# Side-chain replacements in a minibinder against diheme cytochrome c

Target, a gammaproteobacterial diheme cytochrome c: MKKSLTFTTITVALLIYLPYLAADDDEQVTPVRNEQYKEECGSCHFAYQPSLLPSRSWQQLMTQLEDHFGENAELEANTQKILTDYLVSRSANSSRDKLATKMMRRLAKNKTPLRITEMPYLKHEHNKIPEKMVTKNAEVKSLSYCDKCHTQAQSGSYLEKDIRIPGYGRWEEKEGKEGKEGKEKDDD

Starting minibinder, 66 residues: SALEEALREVRRRAPHFDQGDRERAELQLRMLERELGKAKDPAAREKVEEKYARRFRIFLSYATPP

The predicted pose of the binder on its target:
């Protein structure tokens, strides 16, 4: 009796614990913990986790800050070097994050995306979202603004269950209705 | 000044900011305060003000509701 109870308790705990450890880690990335990056880049817009872009993209973005998508975002030279080294060392090329591997999937070696929306995986995952929820939604405006819909984006989590689209609520898989176009799969 | 104009616009739009944009605005305001506190003369102060006029303009272009 004592041995049975002890064995059963341990087995149940392990089984419950194991699924939690494995669940949804391919929709998560290492969160940003660099305070200087949060301040210098993250005070103007959502600070993308470094593992979401290849190292060459970070290098080019950081060398073109005087014309950062039409705005002058130049940093002091030493600060620019420190942040470039940080971003490159944590880039998709150097990351063990499973989502980073997905972001690199099917990206041509001769392409250097400067916008996360140019990554093939991001296009694939978002191509069924109606324009009214994104580009024609004043509270969102662009798929580049991850935290406008992904409520846990700052923590590095992009789980579907945490999506809230301003003005439309949750992103639900429903056929033939607003917010969904045909069937959607979990990895879509 | 350009900074004063940018800060007026931030205040006007602040009631409509979502949580992420509000946190970003508050962070940038703290950074501005810190750097102004380190400015030891009027020329250093002017450089900080020019820097933050640009940074708040970038923030506003990102956070703009209609």
């Amino acid at each position: 009796m004592k041995k049975s109870l002890t064995f059963t308790t341990i087995t149940v705990a392990l089984l419950i614990y194991l699924p939690y450890l494995a669940a949804d880690d391919d929709e998560q990335v290492t969160p940003v913990r660099n305070e200087q990056y949060k301040e210098e880049c993250g005070s103007c817009h959502f600070a993308y986790q470094p593992s979401l872009l290849p190292s060459r993209s970070w290098q080019q973005l950081m060398t073109q800050l005087e014309d950062h998508f039409g705005e002058n975002a130049e940093l002091e030279a030493n600060t620019q070097k420190i942040l470039t080294d940080y971003l490159v060392s944590r880039s998709a090329n150097s990351s063990r994050d499973k989502l980073a591997t997905k972001m690199m999937r099917r990206l041509a070696k001769n392409k250097t995306p400067l916008r996360i929306t140019e990554m093939p995986y991001l296009k694939h995952e978002h191509n069924k979202i109606p324009e009214k929820m994104v580009t024609k939604n004043a509270e969102v405006k662009s798929l580049s603004y991850c935290d406008k819909c992904h409520t846990q984006a700052q923590s590095g989590s992009y789980l579907e269950k945490d999506i809230r689209i301003p003005g439309y609520g949750r992103w639900e898989e429903k056929e033939g209705k607003e917010g969904k176009e045909g069937k959607e799969k979990d990895d879509d | 000044s350009a900074l004063e104009e940018a800060l007026r616009e931030v205040r006007r739009r602040a009631p409509h900011f979502d949580q992420g944009d509000r946190e970003r605005a508050e962070l940038q305001l703290r950074m501005l305060e810190r750097e102004l506190g380190k400015a030891k003369d009027p020329a250093a102060r002017e450089k900080v003000e020019e820097k933050y006029a640009r940074r708040f303009r970038i923030f506003l272009s990102y956070a703009t509701p209609p």

The site centred on target residues Glu39 to His45, flanked by loops bearing Glu71 and Tyr145 and by the charged pair Asp147 and Lys148. The binder met it mainly with helices 2 and 3. All structures and changes in binding described here came from computation, not measurement. Each mutant was compared with its parent, the best design up to that point.

## Arg55→Asn and Arg57→Met

Predicted binding was essentially unchanged, and the parent stayed. In helix 3, Arg55 had formed hydrogen bonds to target Glu39, Glu40 and Ser43 and a salt bridge with Glu40; the shorter Asn kept only the packing on Cys44. Met57 lost a marginal contact with target Glu71. Binder Ser61 gained a backbone hydrogen bond to target Lys141, perhaps compensating.

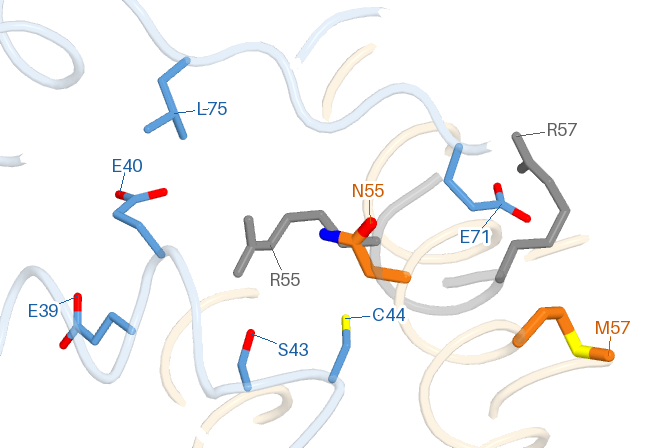
Arg55→Asn and Arg57→Met near target Glu40, Cys44 and Glu71, with old side chains gray, new ones orange and target residues blue. Only one of the repeated predictions is pictured each time, with dashes for its possible hydrogen bonds; only those that persist from model to model count as bonds in the text.

## Asp21→Gly, Met31→Phe and Tyr62→Lys

This mutant ranked far worse and could not be placed reliably on the target. Asp21 had paired with target Lys148, Met31 had rested on Glu39, and Tyr62 had lain against His45 and Tyr145. Losing a charge, stiffening a side chain or removing a ring could each have contributed.

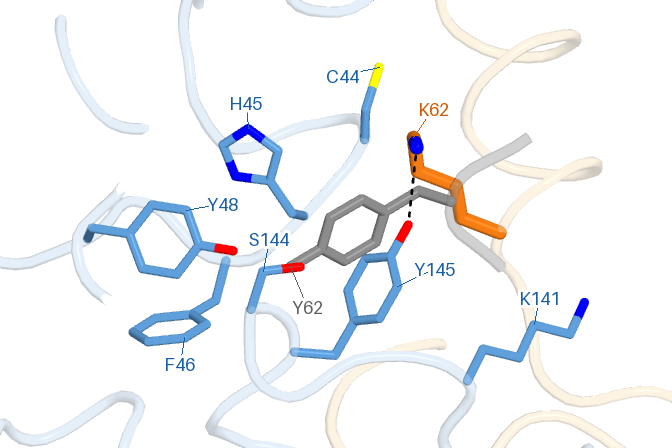
Tyr62→Lys beside target His45, Lys141 and Tyr145.

## Glu23→Leu, Ile58→Leu and Phe59→Trp

Predicted affinity fell steeply. Leu58 kept contact with target Cys44 and Glu71 but lost Ala73, Trp59 still met Cys44, and position 23 remained peripheral. Binder Arg24, Arg54 and Arg55 also lost contacts, suggesting that the reshaped helix 3 face sat less snugly.

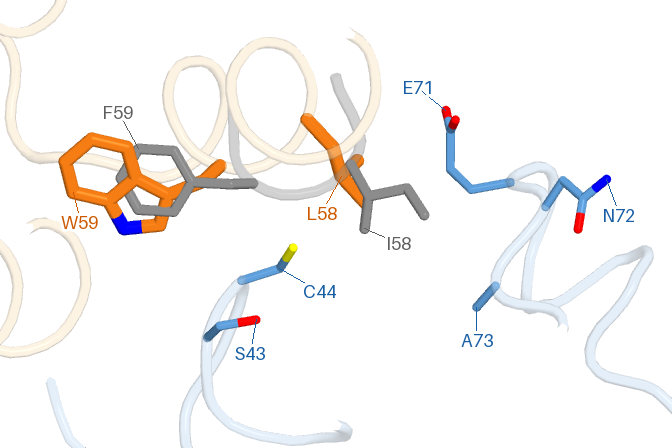
Ile58→Leu and Phe59→Trp near target Cys44, Glu71 and Ala73.

## Ala63→Lys and Pro66→Lys

The mutant ranked level with the parent and was not kept. Lys63 made a backbone hydrogen bond to target Lys141, which Ala had only grazed, while the terminal position 66 had no stable partner in either form.

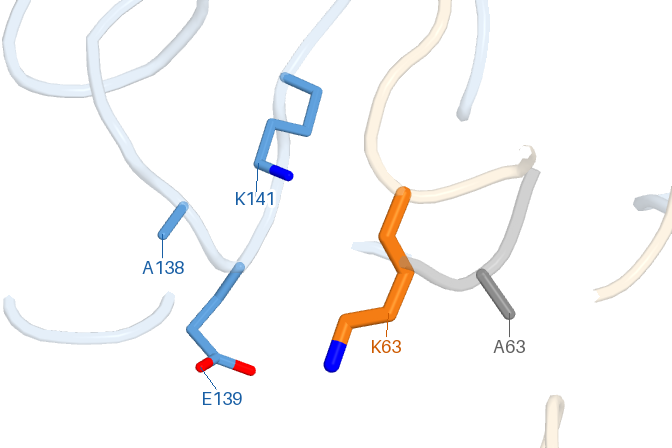
Ala63→Lys near target Glu139 and Lys141.

## Lys51→Tyr and Tyr62→Trp

Predicted binding improved, making this the new parent. Trp62 retained the packing on target His45 and Tyr145, and its backbone hydrogen bond shifted from Lys141 to Tyr145. The broader ring may have covered this aromatic patch better. Tyr51 also brushed target Glu40, Glu74 and Leu75, where Lys had made no lasting contact, so the credit could not be assigned.

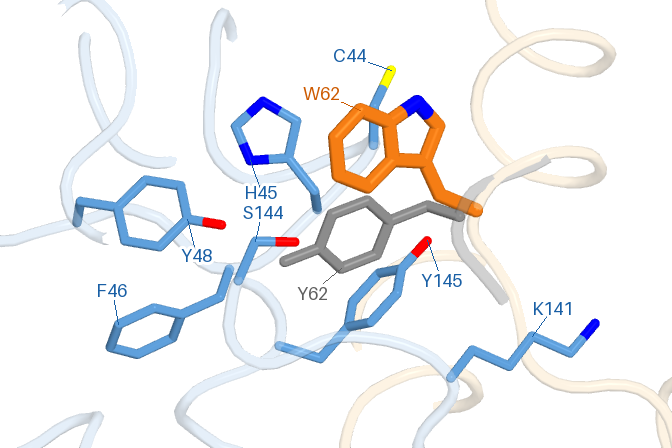
Tyr62→Trp against target His45, Phe46 and Tyr145.

## Met31→Phe and Arg55→His

By the score this pair was far inferior, with no dependable bound arrangement. His lacked the reach that had let Arg55 hydrogen-bond to target Glu39, Glu40 and Ser43. Since the short Asn had been tolerated there, suspicion also fell on the rigid Phe31 beside target Glu39.

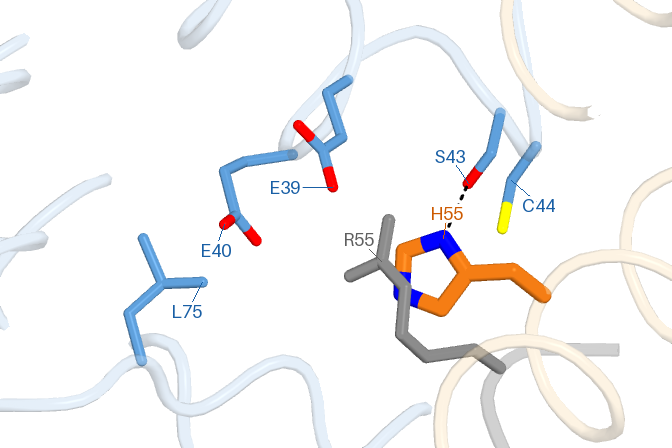
Arg55→His near target Glu39, Glu40 and Ser43.

## Asp18→Pro and Arg24→Lys

These replacements were expected to reduce affinity greatly. In the loop, Pro18 lost the salt bridge to target Lys148. In helix 2, Lys24 still lay against target Ser43 and His45 but lost the bridge to Asp147. Positive charge alone apparently could not reproduce the reach and geometry of arginine.

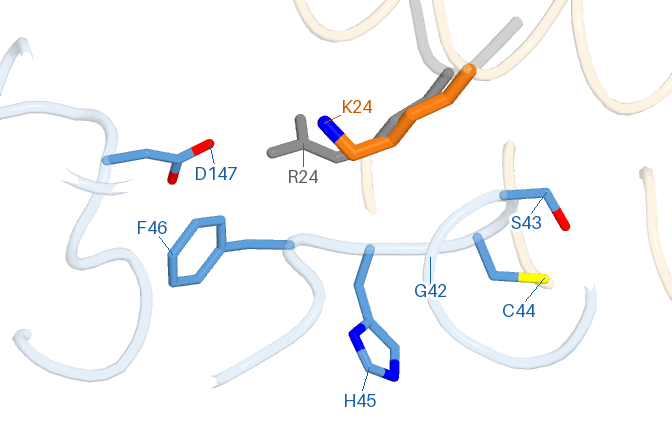
Arg24→Lys beside target Ser43, His45 and Asp147.

## Leu27→Val and Trp62→Gln

The mutant ranked worse. Val27 preserved the contacts with target Glu39 and Ser43, whereas Gln62 hydrogen-bonded to Tyr145 but no longer packed against it or His45. Lost ring packing was the likelier cause, although Val is also a poorer helix former than Leu.

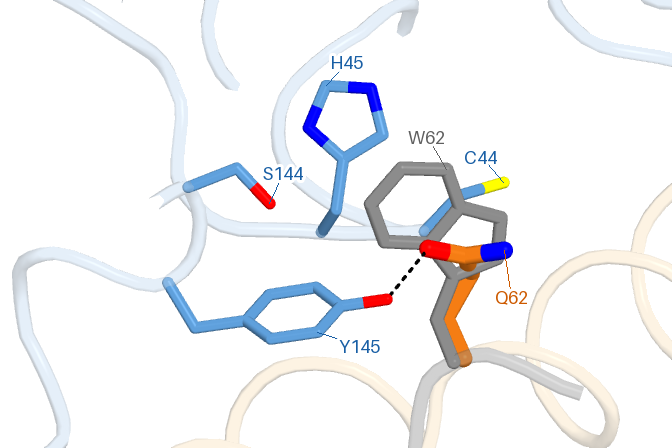
Trp62→Gln near target His45 and Tyr145.

## Arg24→Gln and Tyr51→Pro

Predicted binding was sharply reduced, and the binder's position became uncertain. Neutral Gln could not replace the salt bridge from Arg24 to target Asp147. Tyr51 had touched the target only lightly, but proline may have distorted helix 3.

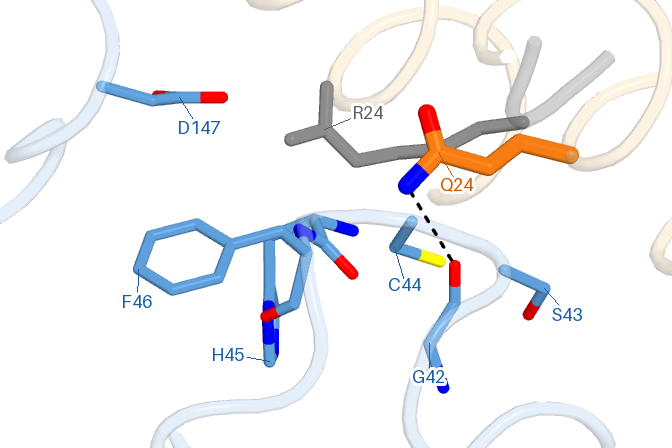
Arg24→Gln near target Ser43, His45 and Asp147.

## Arg24→Pro and Arg34→Leu

A large drop in predicted affinity followed, with no credible docking. The replacements removed the charges that had paired with target Asp147 and Glu39, respectively, and proline probably disturbed helix 2 as well.

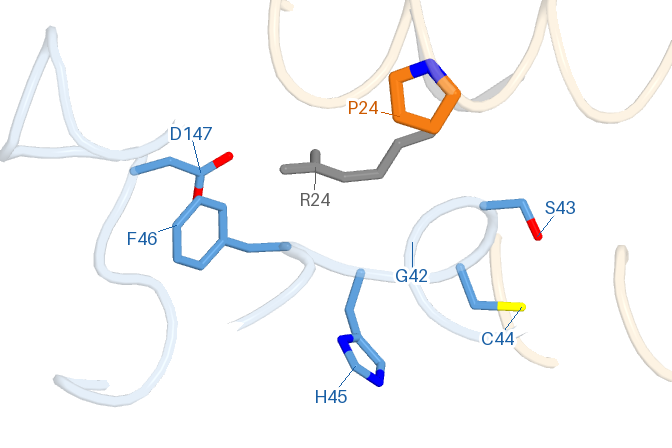
Arg24→Pro, overlaid on the parent's pose, near target His45 and Asp147.

## Arg24→Tyr and Arg55→Gln

The mutant ranked far below the parent and found no convincing placement. Tyr24 offered bulk but no charge for target Asp147, and Gln55 shortened the side chain that had reached the backbone of target Glu39 and Glu40.

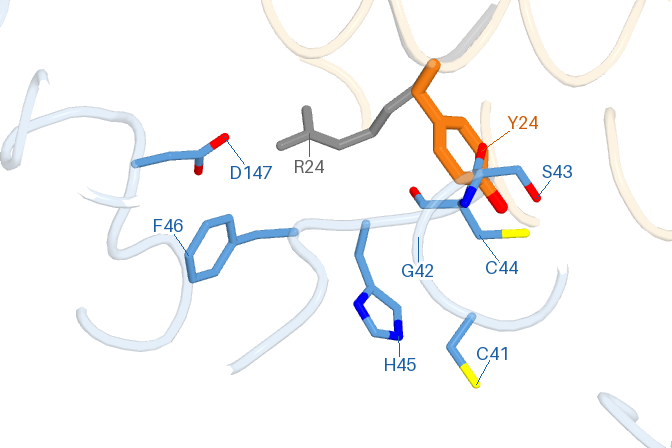
Arg24→Tyr, superimposed on the parent's pose, near target Ser43, His45 and Asp147.

## Tyr52→Arg, Phe59→Leu and Thr64→Phe

Predicted affinity rose, and all three were carried forward. Leu59 packed on target Cys44 as Phe had, position 52 stayed off the interface, and Phe64 gave up the contact with target Glu139. Binder Arg55 and Trp62 now also met Cys44, and Arg24 gained a hydrogen bond to the target Gly42 backbone, although Arg55 lost its bond to Glu39. The smaller Leu may have allowed closer seating, but was not tested alone.

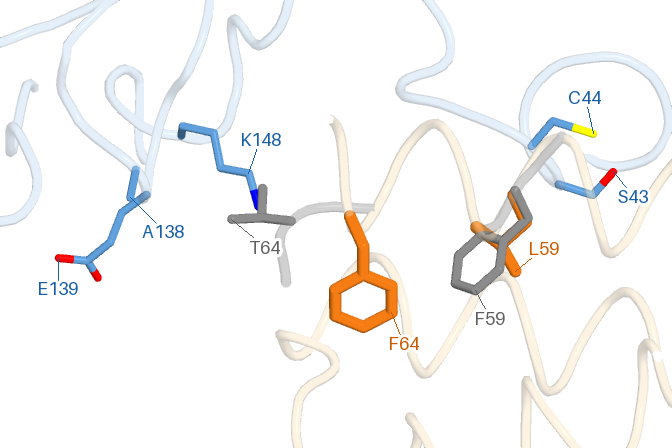
Phe59→Leu and Thr64→Phe near target Cys44 and Glu139.

## Asp18→Glu, Gln28→Met and Pro65→Val

The set proved much inferior by the score and yielded no trustworthy complex. Met could not stand in for the hydrogen bond from Gln28 to the target Ser43 backbone. Glu18 lengthened the acid that had paired with target Lys148, and Val65 replaced a proline resting on Lys141, so the cause stayed ambiguous.

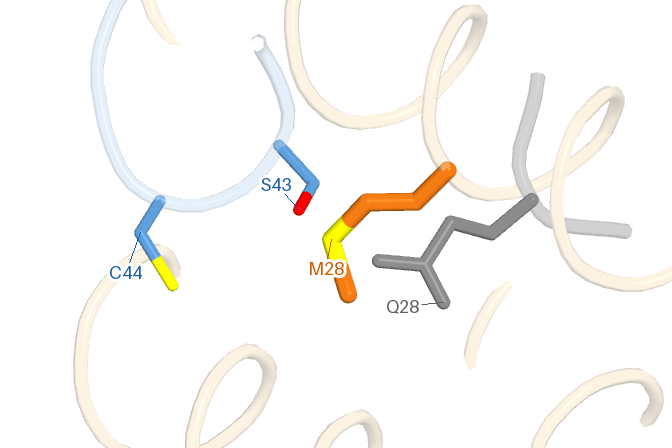
Gln28→Met beside target Ser43 and Cys44.

## Glu23→Thr, Leu27→Tyr and Tyr51→Lys

Predicted binding was heavily reduced. Tyr27 packed on target Lys38 and Glu39, abandoning Ser43, while positions 23 and 51 lost faint contacts. Binder Arg24 lost its hydrogen bonds to the backbone of target Gly42 and His45, as though the ring had displaced helix 2. A new salt bridge from binder Arg54 to target Glu71 did not make up the difference.

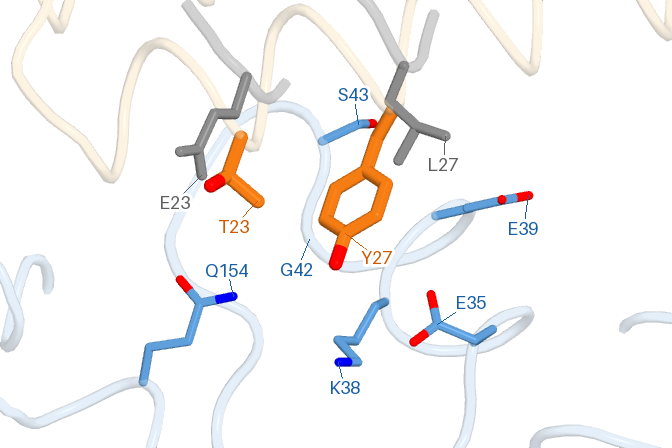
Leu27→Tyr and Glu23→Thr near target Lys38, Glu39, Ser43 and Gln154.

## Tyr51→Met and Ser61→Leu

This mutant ranked better and became the parent. Leu61 packed against target Glu71, which Ser had scarcely reached, plausibly covering the nonpolar stem of that side chain. Met51 had no persistent contact, but binder Arg55 gained hydrogen bonds to the backbone of target Ala73 and Glu74, perhaps using room vacated by Tyr51.

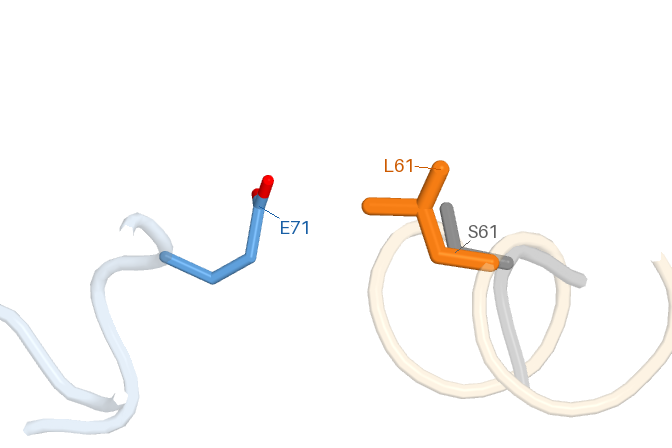
Ser61→Leu beside target Glu71.

## Met31→Tyr and Leu59→Ile

The pair was expected to weaken affinity severely, and no reliable pose emerged. Tyr put a rigid ring where flexible Met had met target Glu39, echoing the Phe31 mutants. Ile59, branched next to the backbone, may also have fitted target Cys44 poorly.

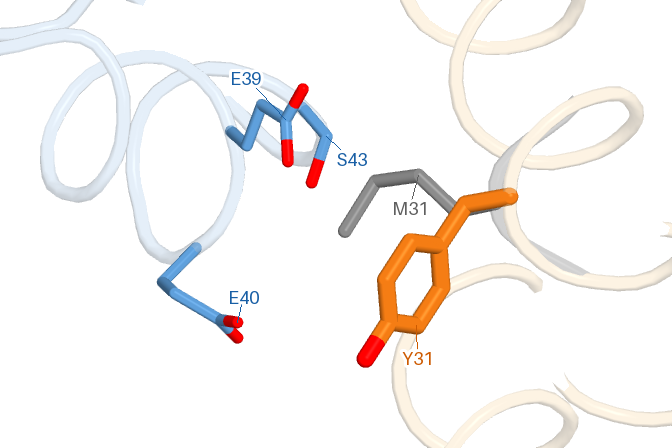
Met31→Tyr, laid onto the parent's pose, near target Glu39, Glu40 and Ser43.

## Trp62→Ile and Pro65→Asn

The mutant ranked much worse. Ile62 touched target Cys44, His45 and Tyr145 but lost both the Phe46 contact and the backbone hydrogen bond to Tyr145. Asn65 only skimmed target Lys141, where Pro had packed. A compact aliphatic side chain seemed a poor substitute for the flat indole.

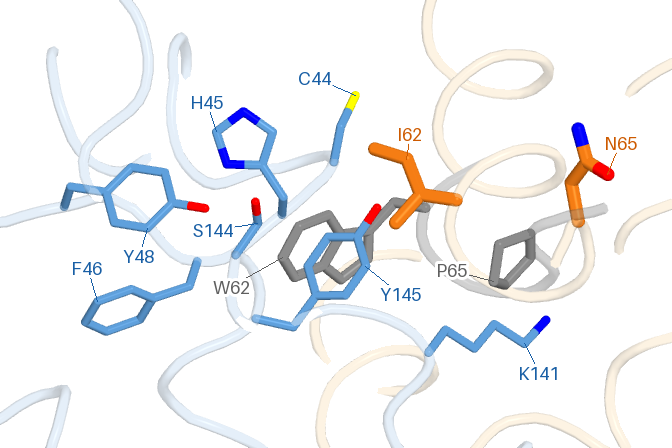
Trp62→Ile and Pro65→Asn near target His45, Phe46, Lys141 and Tyr145.

## The best design and the target's preferences

The best design carried Lys51→Met, Tyr52→Arg, Phe59→Leu, Ser61→Leu, Tyr62→Trp and Thr64→Phe. It ranked far better than the start, with a confidently predicted interface.

Final sequence: SALEEALREVRRRAPHFDQGDRERAELQLRMLERELGKAKDPAAREKVEEMRARRFRILLLWAFPP

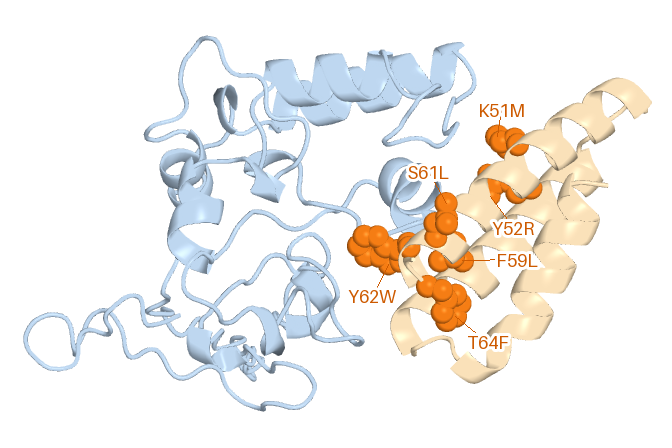
The final complex, with the target pale blue, the binder pale orange and side chains that differ from the start as orange spheres.

Because replacements always came in groups, preferences at single positions remained inferences. On helix 2, the predictions favored Arg24 for target Asp147 and the backbone of Gly42 and His45, Gln28 for the Ser43 backbone, and the nonaromatic Leu27 and Met31 against Glu39. Binder Asp18 and Arg34 supplied complementary charges for target Lys148 and Glu39.

On helix 3, they favored Ile58 and Leu59 over target Cys44, Leu61 against Glu71, and a broad ring, Trp62, across His45, Phe46 and Tyr145, with Pro65 resting on Lys141 just beyond. Binder Arg57 paired with target Glu71 and Arg55 bonded to the target backbone, although an early mutant had tolerated losing both arginines.

The changes to avoid, by these predictions, were replacing Arg24, placing rings at 27 or 31, using Trp or Ile at 59, removing the ring at 62, and introducing proline into either binding helix.